# Designing a minibinder against a head-tail adaptor protein

The target is a head-tail adaptor protein.

Target sequence: MSNPLYTRLQATAKRLIEKYGQAGNIRRIAPPDPVTGGDGTPTDYPVKLVPMTYDQRYVDGSNVRASDRQLYISSVGLAIKPTVGDQAVTADGVTYHIIAADPNNYDGITDVVFIVQGRTNP

Starting minibinder: QRERRLSRFERRRRRRAARRHLRQIEDDLDEELATTDPDDDVRERFQIVKRMIRRFKKSFMKKLRKQQ

This is the structural model for those sequences.
Amino acid sequence: MSNPLYTRLQATAKRLIEKYGQAGNIRRIAPPDPVTGGDGTPTDYPVKLVPMTYDQRYVDGSNVRASDRQLYISSVGLAIKPTVGDQAVTADGVTYHIIAADPNNYDGITDVVFIVQGRTNP
Amino acid sequence: QRERRLSRFERRRRRRAARRHLRQIEDDLDEELATTDPDDDVRERFQIVKRMIRRFKKSFMKKLRKQQ
């Protein structure tokens, strides 16, 4: 069973992101059919998220770029777990490729909040 | 959907309200932590959400200052 502490932390993270964040989407692109080819098929999952800049001290041009964003994504009501290869689309229509993802799951059950590193030009 | 431009007084009022709201959330978390008698691992888990509060506060206050 989930620890009630982590459920409460998840709810708090949801409230913070809903109050101070923005509506966006997590986009997952299915691989193209190997027979017919073409582009993969996108599916958008509505989310609330907060895009944050990285502290300049962490920017090295390789692992963290100045244009990267650390995105806090509410886990409540999200049918998928954002992971490397997914995209985050912010309210202003900017698409960030997810290159790192952390579900903050400490009990094996509760994803407290997704914290992802997004990059516009991977 | 464009955000409306806000007067200086409205921006200041919203900053103060957000500051109060975020402080209350952090105080509630601190109270829960104090009543739980947590070990070090549990205490660190609370820090993830407290860091969110601090970062969102800084970002939101900066955004309201720049909406002149």
């Amino acid at each position: 069973m989930s620890n009630p502490l982590y459920t409460r932390l998840q709810a708090t993270a949801k409230r913070l992101i809903e109050k101070y964040g923005q509506a966006g989407n997590i986009r997952r692109i299915a691989p193209p059919d190997p027979v017919t080819g073409g582009d993969g098929t996108p599916t958008d999952y509505p989310v609330k998220l907060v895009p944050m800049t990285y502290d300049q001290r962490y920017v090295d041009g390789s692992n963290v770029r100045a244009s990267d964003r650390q995105l806090y994504i509410s886990s409540v009501g999200l049918a998928i777990k954002p992971t490397v290869g997914d995209q985050a689309v912010t309210a202003d229509g900017v698409t960030y490729h997810i290159i790192a993802a952390d579900p903050n799951n400490y009990d094996g059950i509760t994803d407290v909040v997704f914290i992802v590193q997004g990059r516009t030009n991977p | 959907q464009r955000e409306r431009r806000l007067s200086r007084f409205e921006r200041r009022r919203r900053r103060r309200a957000a500051r109060r709201h975020l402080r209350q959330i952090e105080d509630d978390l601190d109270e829960e932590l104090a009543t739980t008698d947590p070990d070090d691992d549990v205490r660190e888990r609370f820090q993830i959400v407290k860091r969110m509060i601090r970062r969102f506060k800084k970002s939101f206050m900066k955004k309201l200052r720049k909406q002149q």

All structures and binding changes described here are computed predictions, and none has been confirmed by measurement.

## Along the binder's two helices

The first candidate, E44R/S59L, mutates the binder's second helix, where E44 has no steady contact and S59 grazes target M52. Should the pair be adopted, the target is predicted to be held more tightly, so it becomes the parent sequence, the design on which further candidates build. R44 makes no steady contact either, L59 brushes target V50 and M52, and binder T36 now rests on target L5. Leucine may suit those nonpolar neighbors and favor the helix, but neither mutation can be credited alone.

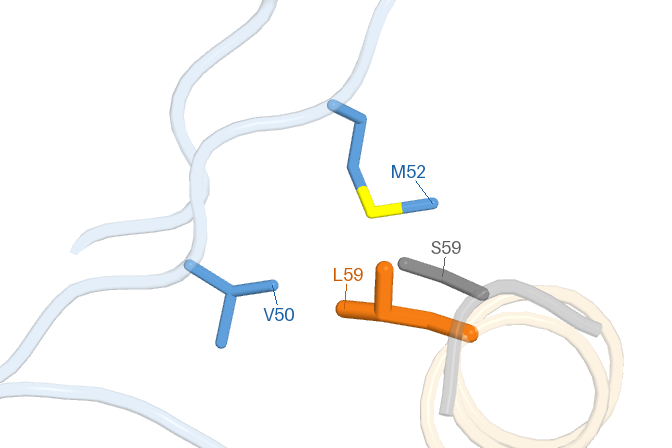
S59L beside target V50 and M52, with the old side chain in gray, the new one in orange and target residues in blue. Throughout, dashed lines are the polar contacts of just the one model drawn; the description keeps to bonds found in a majority of the models.

L29F enlarges a first-helix residue that only skims target L9 and T12. In this variant, the modelled bond with the target is far weaker than in the parent sequence, and L29 stays. The new ring does pack against L9 and T12, but binder T36 loses target L5. A rigid ring may be too bulky here and shift the helix, so more contact at one position need not mean a better fit.

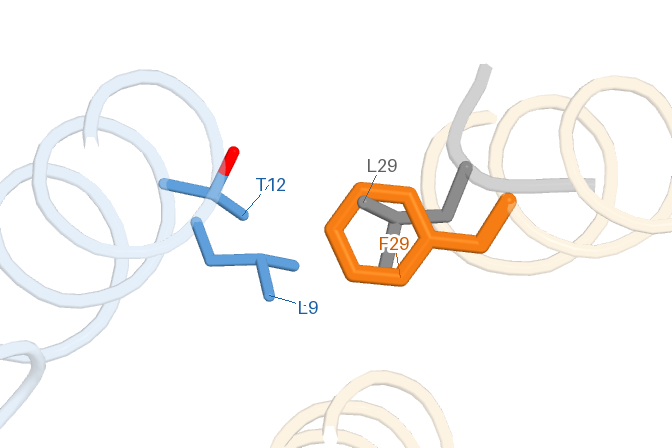
L29F with target L9 and T12.

E32I/F46T/R55K spans both helices. Binder E32 lies against target L5 and forms a salt bridge with R8, while binder F46 covers target L5 and L9. Binder R55 packs against target M52 and hydrogen bonds to Q70, Y72 and the T53 backbone. With these mutations, predicted binding appears greatly diminished, and they are dropped. I32 keeps its packing without the salt bridge, T46 no longer reaches L5, and K55 retains the bonds to Q70 and Y72 but loses M52 and T53. Any of these losses could contribute.

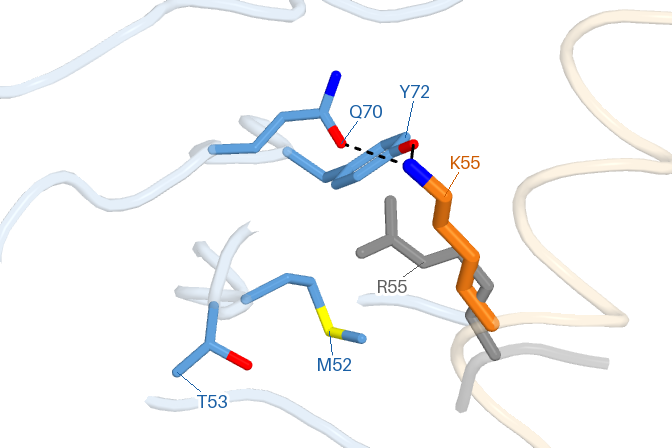
R55K with target M52, T53, Q70 and Y72.

D28E lengthens a first-helix side chain that has no steady contact with the target. The computed call is better, and E28 joins the parent sequence. It has no steady contact in this model either. Elsewhere, binder L22 meets target L16 and binder R44 pairs with target D107, while some other packing is lost. The contacts offer no clear explanation, though glutamate generally favors a helix more than aspartate does.

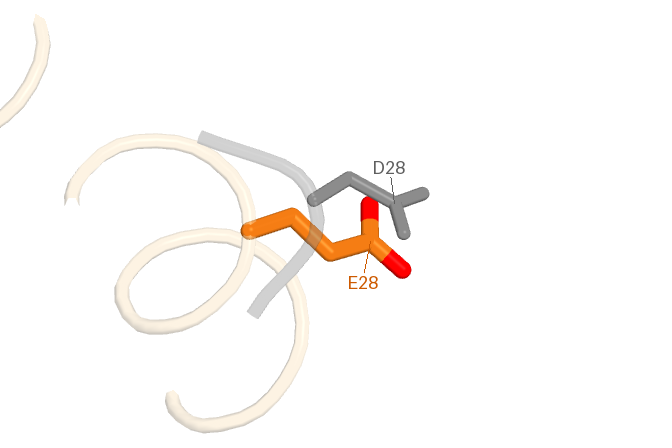
D28E, with no target residue close enough to be drawn.

## Target Y20 and the loop around Y106

In H21T/R45A/F60R, the original H21 lies against target K19 and Y20 and hydrogen bonds to Y20, which binder F60 also touches. Binder R45 packs against target Y6 and V112, forms a salt bridge with D107 and bonds to the T110 backbone. On this prediction, the mutations would make binding weaker, so the parent sequence stands. T21 touches only K19, R60 stays on Y20, and A45 meets Y6 and Y106 without polar bonds. Poorer coverage of Y20 and a very small side chain at 45 are both plausible costs.

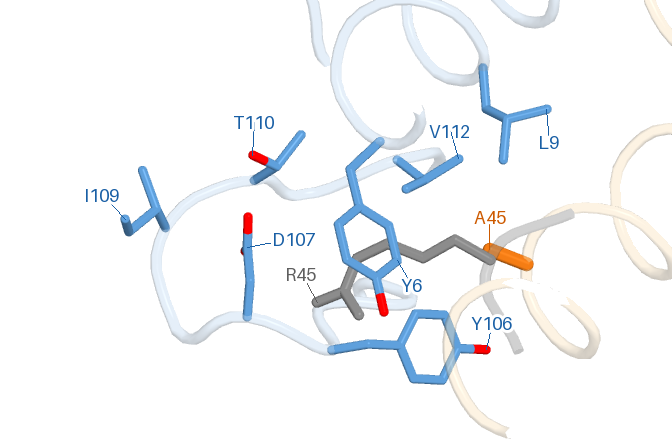
R45A with target residues including Y6, Y106, D107, T110 and V112.

D41E/R45K preserves both charges. Binder D41 touches target I109 and sits near the like-charged D107, the salt-bridge partner of binder R45. The variant is predicted to leave the binder much less able to bind the target, and is set aside. E41 grazes target Y6 and Y106, and K45 packs against them, but both binder positions 44 and 45 lose their salt bridges to D107. Lysine seems not to reproduce arginine's bonding here, though E41 may share the responsibility.

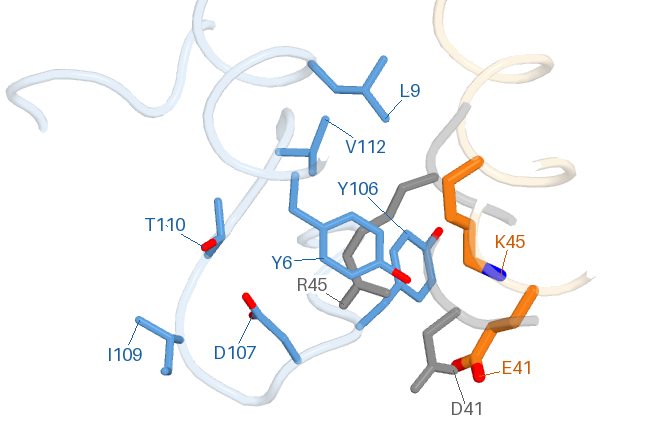
R45K and D41E with target residues including Y6, Y106, D107 and I109.

D39E/R45Q/F60W mutates D39, a binder loop residue with no steady contact, along with R45 beside target D107 and F60 on target Y20. If these mutations are adopted, the target is expected to be held more tightly, and all three enter the parent sequence. Q45 nestles among target Y6, L9, N104, Y106 and V112 and hydrogen bonds to the N104 backbone. W60 keeps the packing on Y20 and adds a bond to its backbone, as tryptophan's ring NH allows and phenylalanine cannot. E39 just brushes target Y6, and binder E28 now pairs with target R15.

The individual contributions are unresolved, but the salt bridges to D107 appear dispensable. A snug fit with a backbone hydrogen bond may matter more at position 45 than charge.

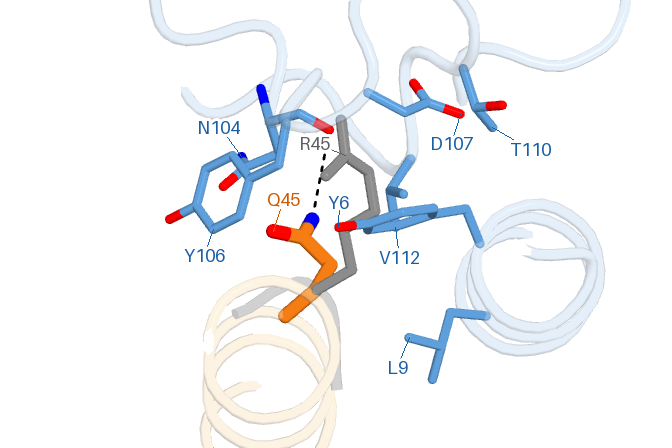
R45Q with target residues including Y6, L9, N104, Y106 and V112.

## The target's N-terminal helix and the strand residues Q70 and Y72

E32I/D41H replaces two acidic binder residues: E32, which touches target L5 and pairs with R8, and D41, which rests on target Y106. In this variant, the computed bond with the target is about as strong as in the parent sequence, which is retained. I32 packs against R8 and H41 hydrogen bonds to target Y6, while binder I25, P38 and V42 each lose some packing. Gains and losses may cancel. The result also suggests that the earlier drop with E32I/F46T/R55K owed more to positions 46 and 55.

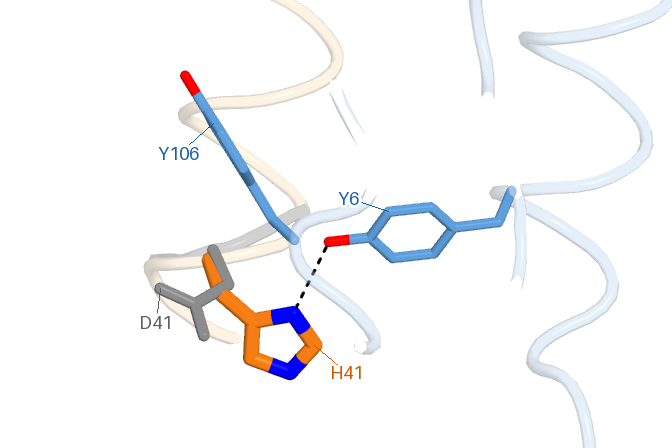
D41H with target Y6 and Y106.

Q45Y/R55V/W60V alters three binder residues that hydrogen bond to the target backbone: Q45 at N104, R55 at T53 and W60 at Y20. In their presence, modelled binding appears sharply diminished, and the mutations are discarded. Y45 bonds to the target Y106 backbone instead and loses L9. The valines still touch target M52 and Y20, but their side chains cannot hydrogen bond, so the links to T53, Q70, Y72 and the Y20 backbone disappear. Nonpolar contact alone probably cannot replace them.

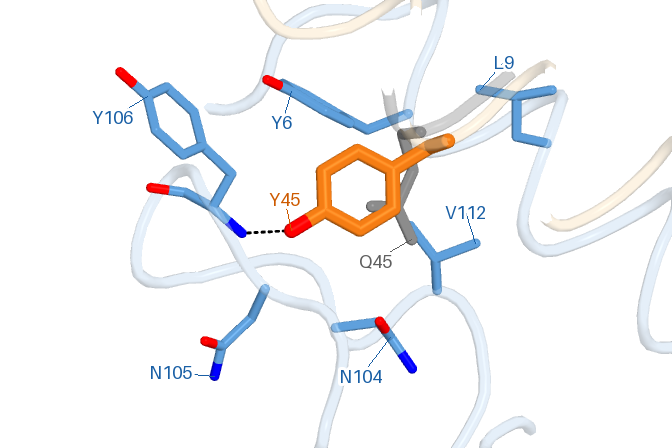
Q45Y with target residues including Y6, L9, N104, Y106 and V112.

H21T/V42L changes binder H21, which stacks against and bonds to target Y20, and binder V42, which sits against target N3, L5 and Y6. The predicted call is worse, and neither mutation is kept. L42 holds on to L5 and Y6 but leaves N3. T21 again touches only target K19, and binder W60 loses its bond to the Y20 backbone. Both candidates containing H21T lose ground, which points to a role for histidine at Y20 without isolating it.

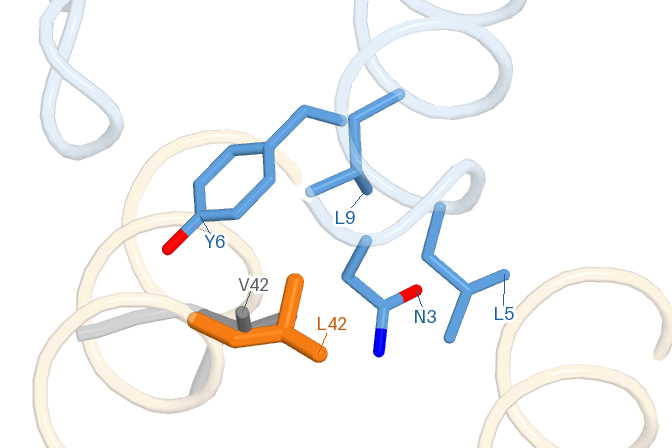
V42L with target N3, L5, Y6 and L9.

P38I/R55N mutates the binder's loop proline, which rests on target L5, and the arginine that spans target M52, T53, Q70 and Y72. By this prediction, the pair would weaken binding, so the parent sequence is unchanged. I38 only grazes L5, and N55 keeps M52 and a bond to Y72 but loses T53 and Q70. Asparagine is probably too short to bridge these partners, and removing proline may also loosen the loop.

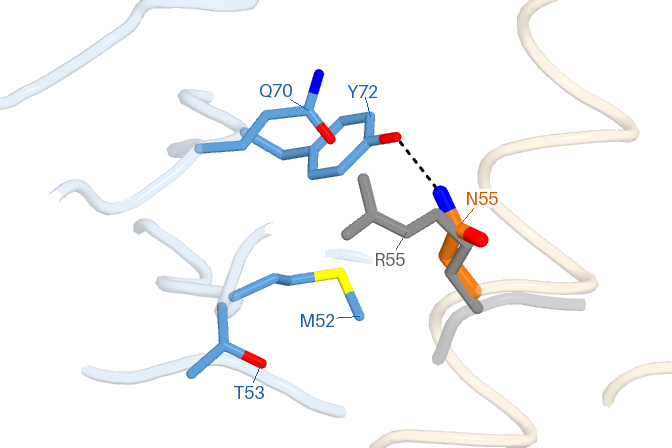
R55N with target M52, T53, Q70 and Y72.

A18L/P38F enlarges binder A18, which skims target Y20, and binder P38, which lies on target L5. The variant is predicted to leave the binder less able to bind, and is not carried forward. L18 packs against Y20 and F38 against L5, so the contacts do not explain the decline. Both replacements of P38 occur in poorer candidates, consistent with proline helping to shape the loop.

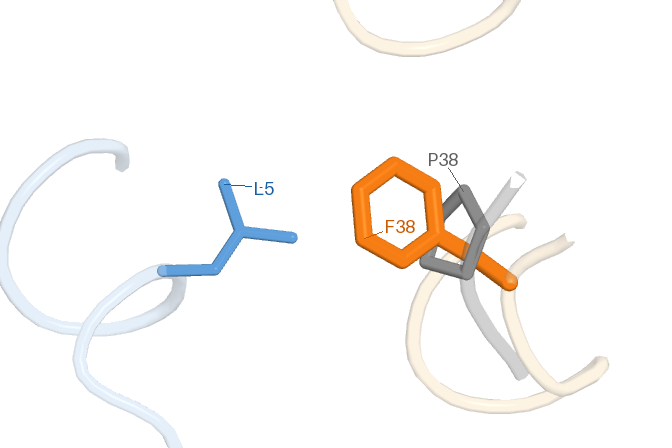
P38F with target L5.

## The nonpolar face of the target's helix

M52E/L59K places charges at two nonpolar positions. The binder's M52 is surrounded by target A13, L16, I17, Y72 and V113, and binder L59 leans on the target's own M52. Should these mutations be adopted, the target is expected to be held far more weakly, and they are rejected. No reliable bound arrangement emerges, so new contacts cannot be described. The likeliest cause is the cost of burying glutamate in a largely hydrophobic pocket, though K59 may add to it.

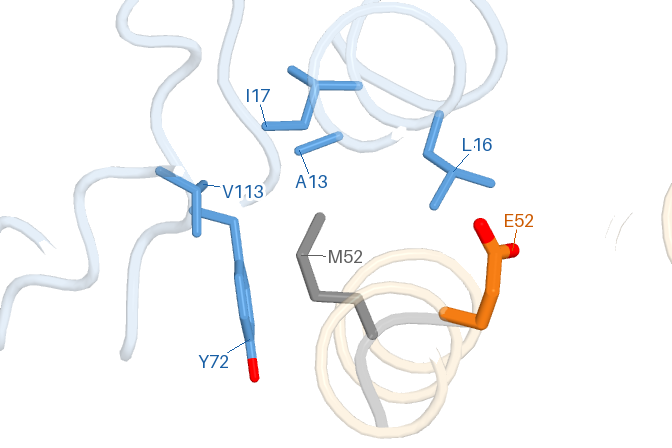
M52E, laid onto the parent sequence's pose, with target A13, L16, I17, Y72 and V113.

Q45H/I53E/R55T changes binder Q45 beside target N104 and Y106, binder I53 on target L16, and binder R55 with its bonds to target T53, Q70 and Y72. The predicted bond with the target is far weaker than in the parent sequence, which stays in place. The variant cannot be placed on the target with confidence. A charge against L16 is probably costly, and threonine lacks arginine's reach, while the effect of H45 cannot be separated.

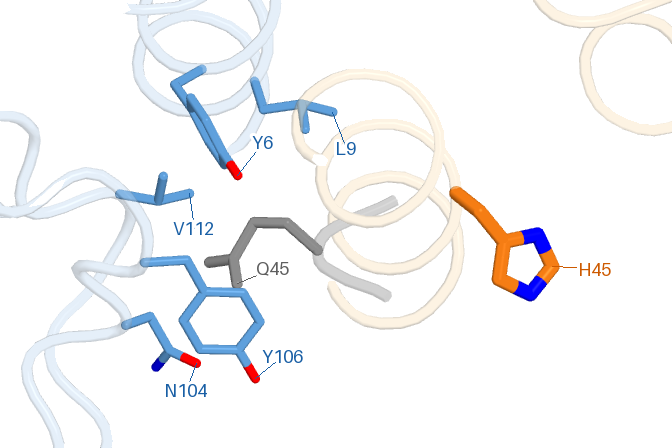
Q45H, laid onto the parent sequence's pose, with target Y6, L9, N104, Y106 and V112.

A18G/L29D/F46L replaces binder A18 and L29, which lightly touch target Y20 and L9 respectively, and binder F46, which covers target L5 and L9. With this set, computed binding appears greatly diminished, and it too is dropped. Again the position of the binder is uncertain. Glycine tends to destabilize helices, aspartate puts a charge near L9, and leucine offers less surface than phenylalanine. Together with L29F, this suggests that position 29 prefers a medium-sized nonpolar residue.

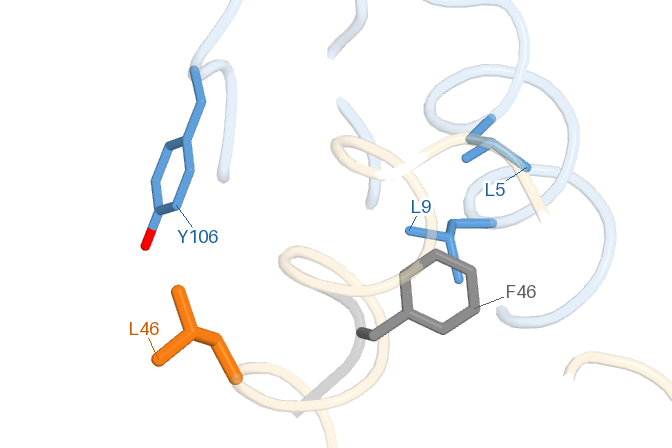
F46L, laid onto the parent sequence's pose, with target L5, L9 and Y106.

E32P/D41P introduces proline into each binder helix, replacing E32 at target L5 and R8 and D41 at target Y106. The predicted call is no appreciable difference, so the parent sequence is kept. P32 packs against L5 and R8 without a salt bridge, and P41 grazes target Y6 and Y106. Proline usually disrupts helices, but these sites lie toward the connecting loop, which may explain the tolerance. As with E32I/D41H, the R8 salt bridge seems optional.

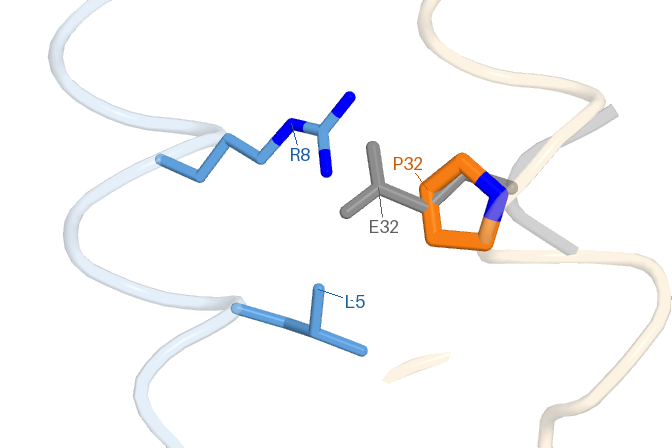
E32P with target L5 and R8.

## What the target wants from a binder

The best design carries D28E/D39E/E44R/R45Q/S59L/F60W. It is predicted to bind far better than the starting design, with a confidently modelled interface.

Final sequence: QRERRLSRFERRRRRRAARRHLRQIEDELDEELATTDPEDDVRRQFQIVKRMIRRFKKLWMKKLRKQQ

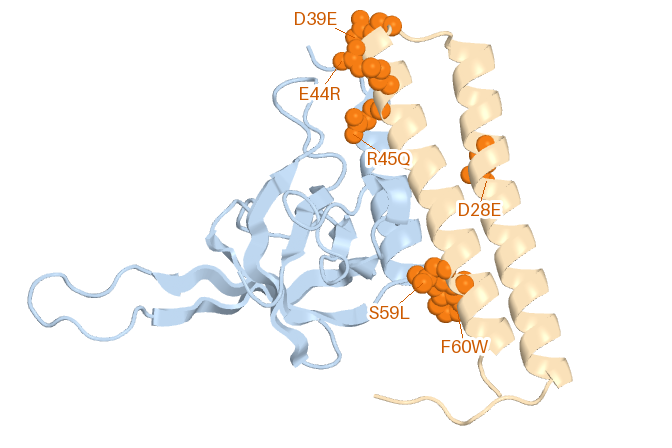
The final complex, with the target in pale blue, the binder in pale orange and the side chains that differ from the start as orange spheres.

The predictions favor a nonpolar core along the target's N-terminal helix. Binder F46 and V49 cover target L9, binder I25, M52 and I53 gather around target L16, and binder F56, which was never varied, reaches target L16, I17, Y20, V50, M52 and Y72.

Around that core, they favor side chains that both pack and hydrogen bond: glutamine at 45 for the target N104 backbone, arginine at 55 for target T53, Q70 and Y72, and histidine at 21 and tryptophan at 60 for target Y20. Glutamate at 28, leucine at 29 and 59, and proline at 38 complete the preferred pattern, while positions 32 and 41 appear tolerant.

The predictions argue against charges at binder positions 29, 52 and 53, an aromatic ring at 29, and smaller side chains at 21, 46 and 55. Only D28E and L29F were tested alone, so the other preferences are inferred from groups of mutations and their modelled contacts.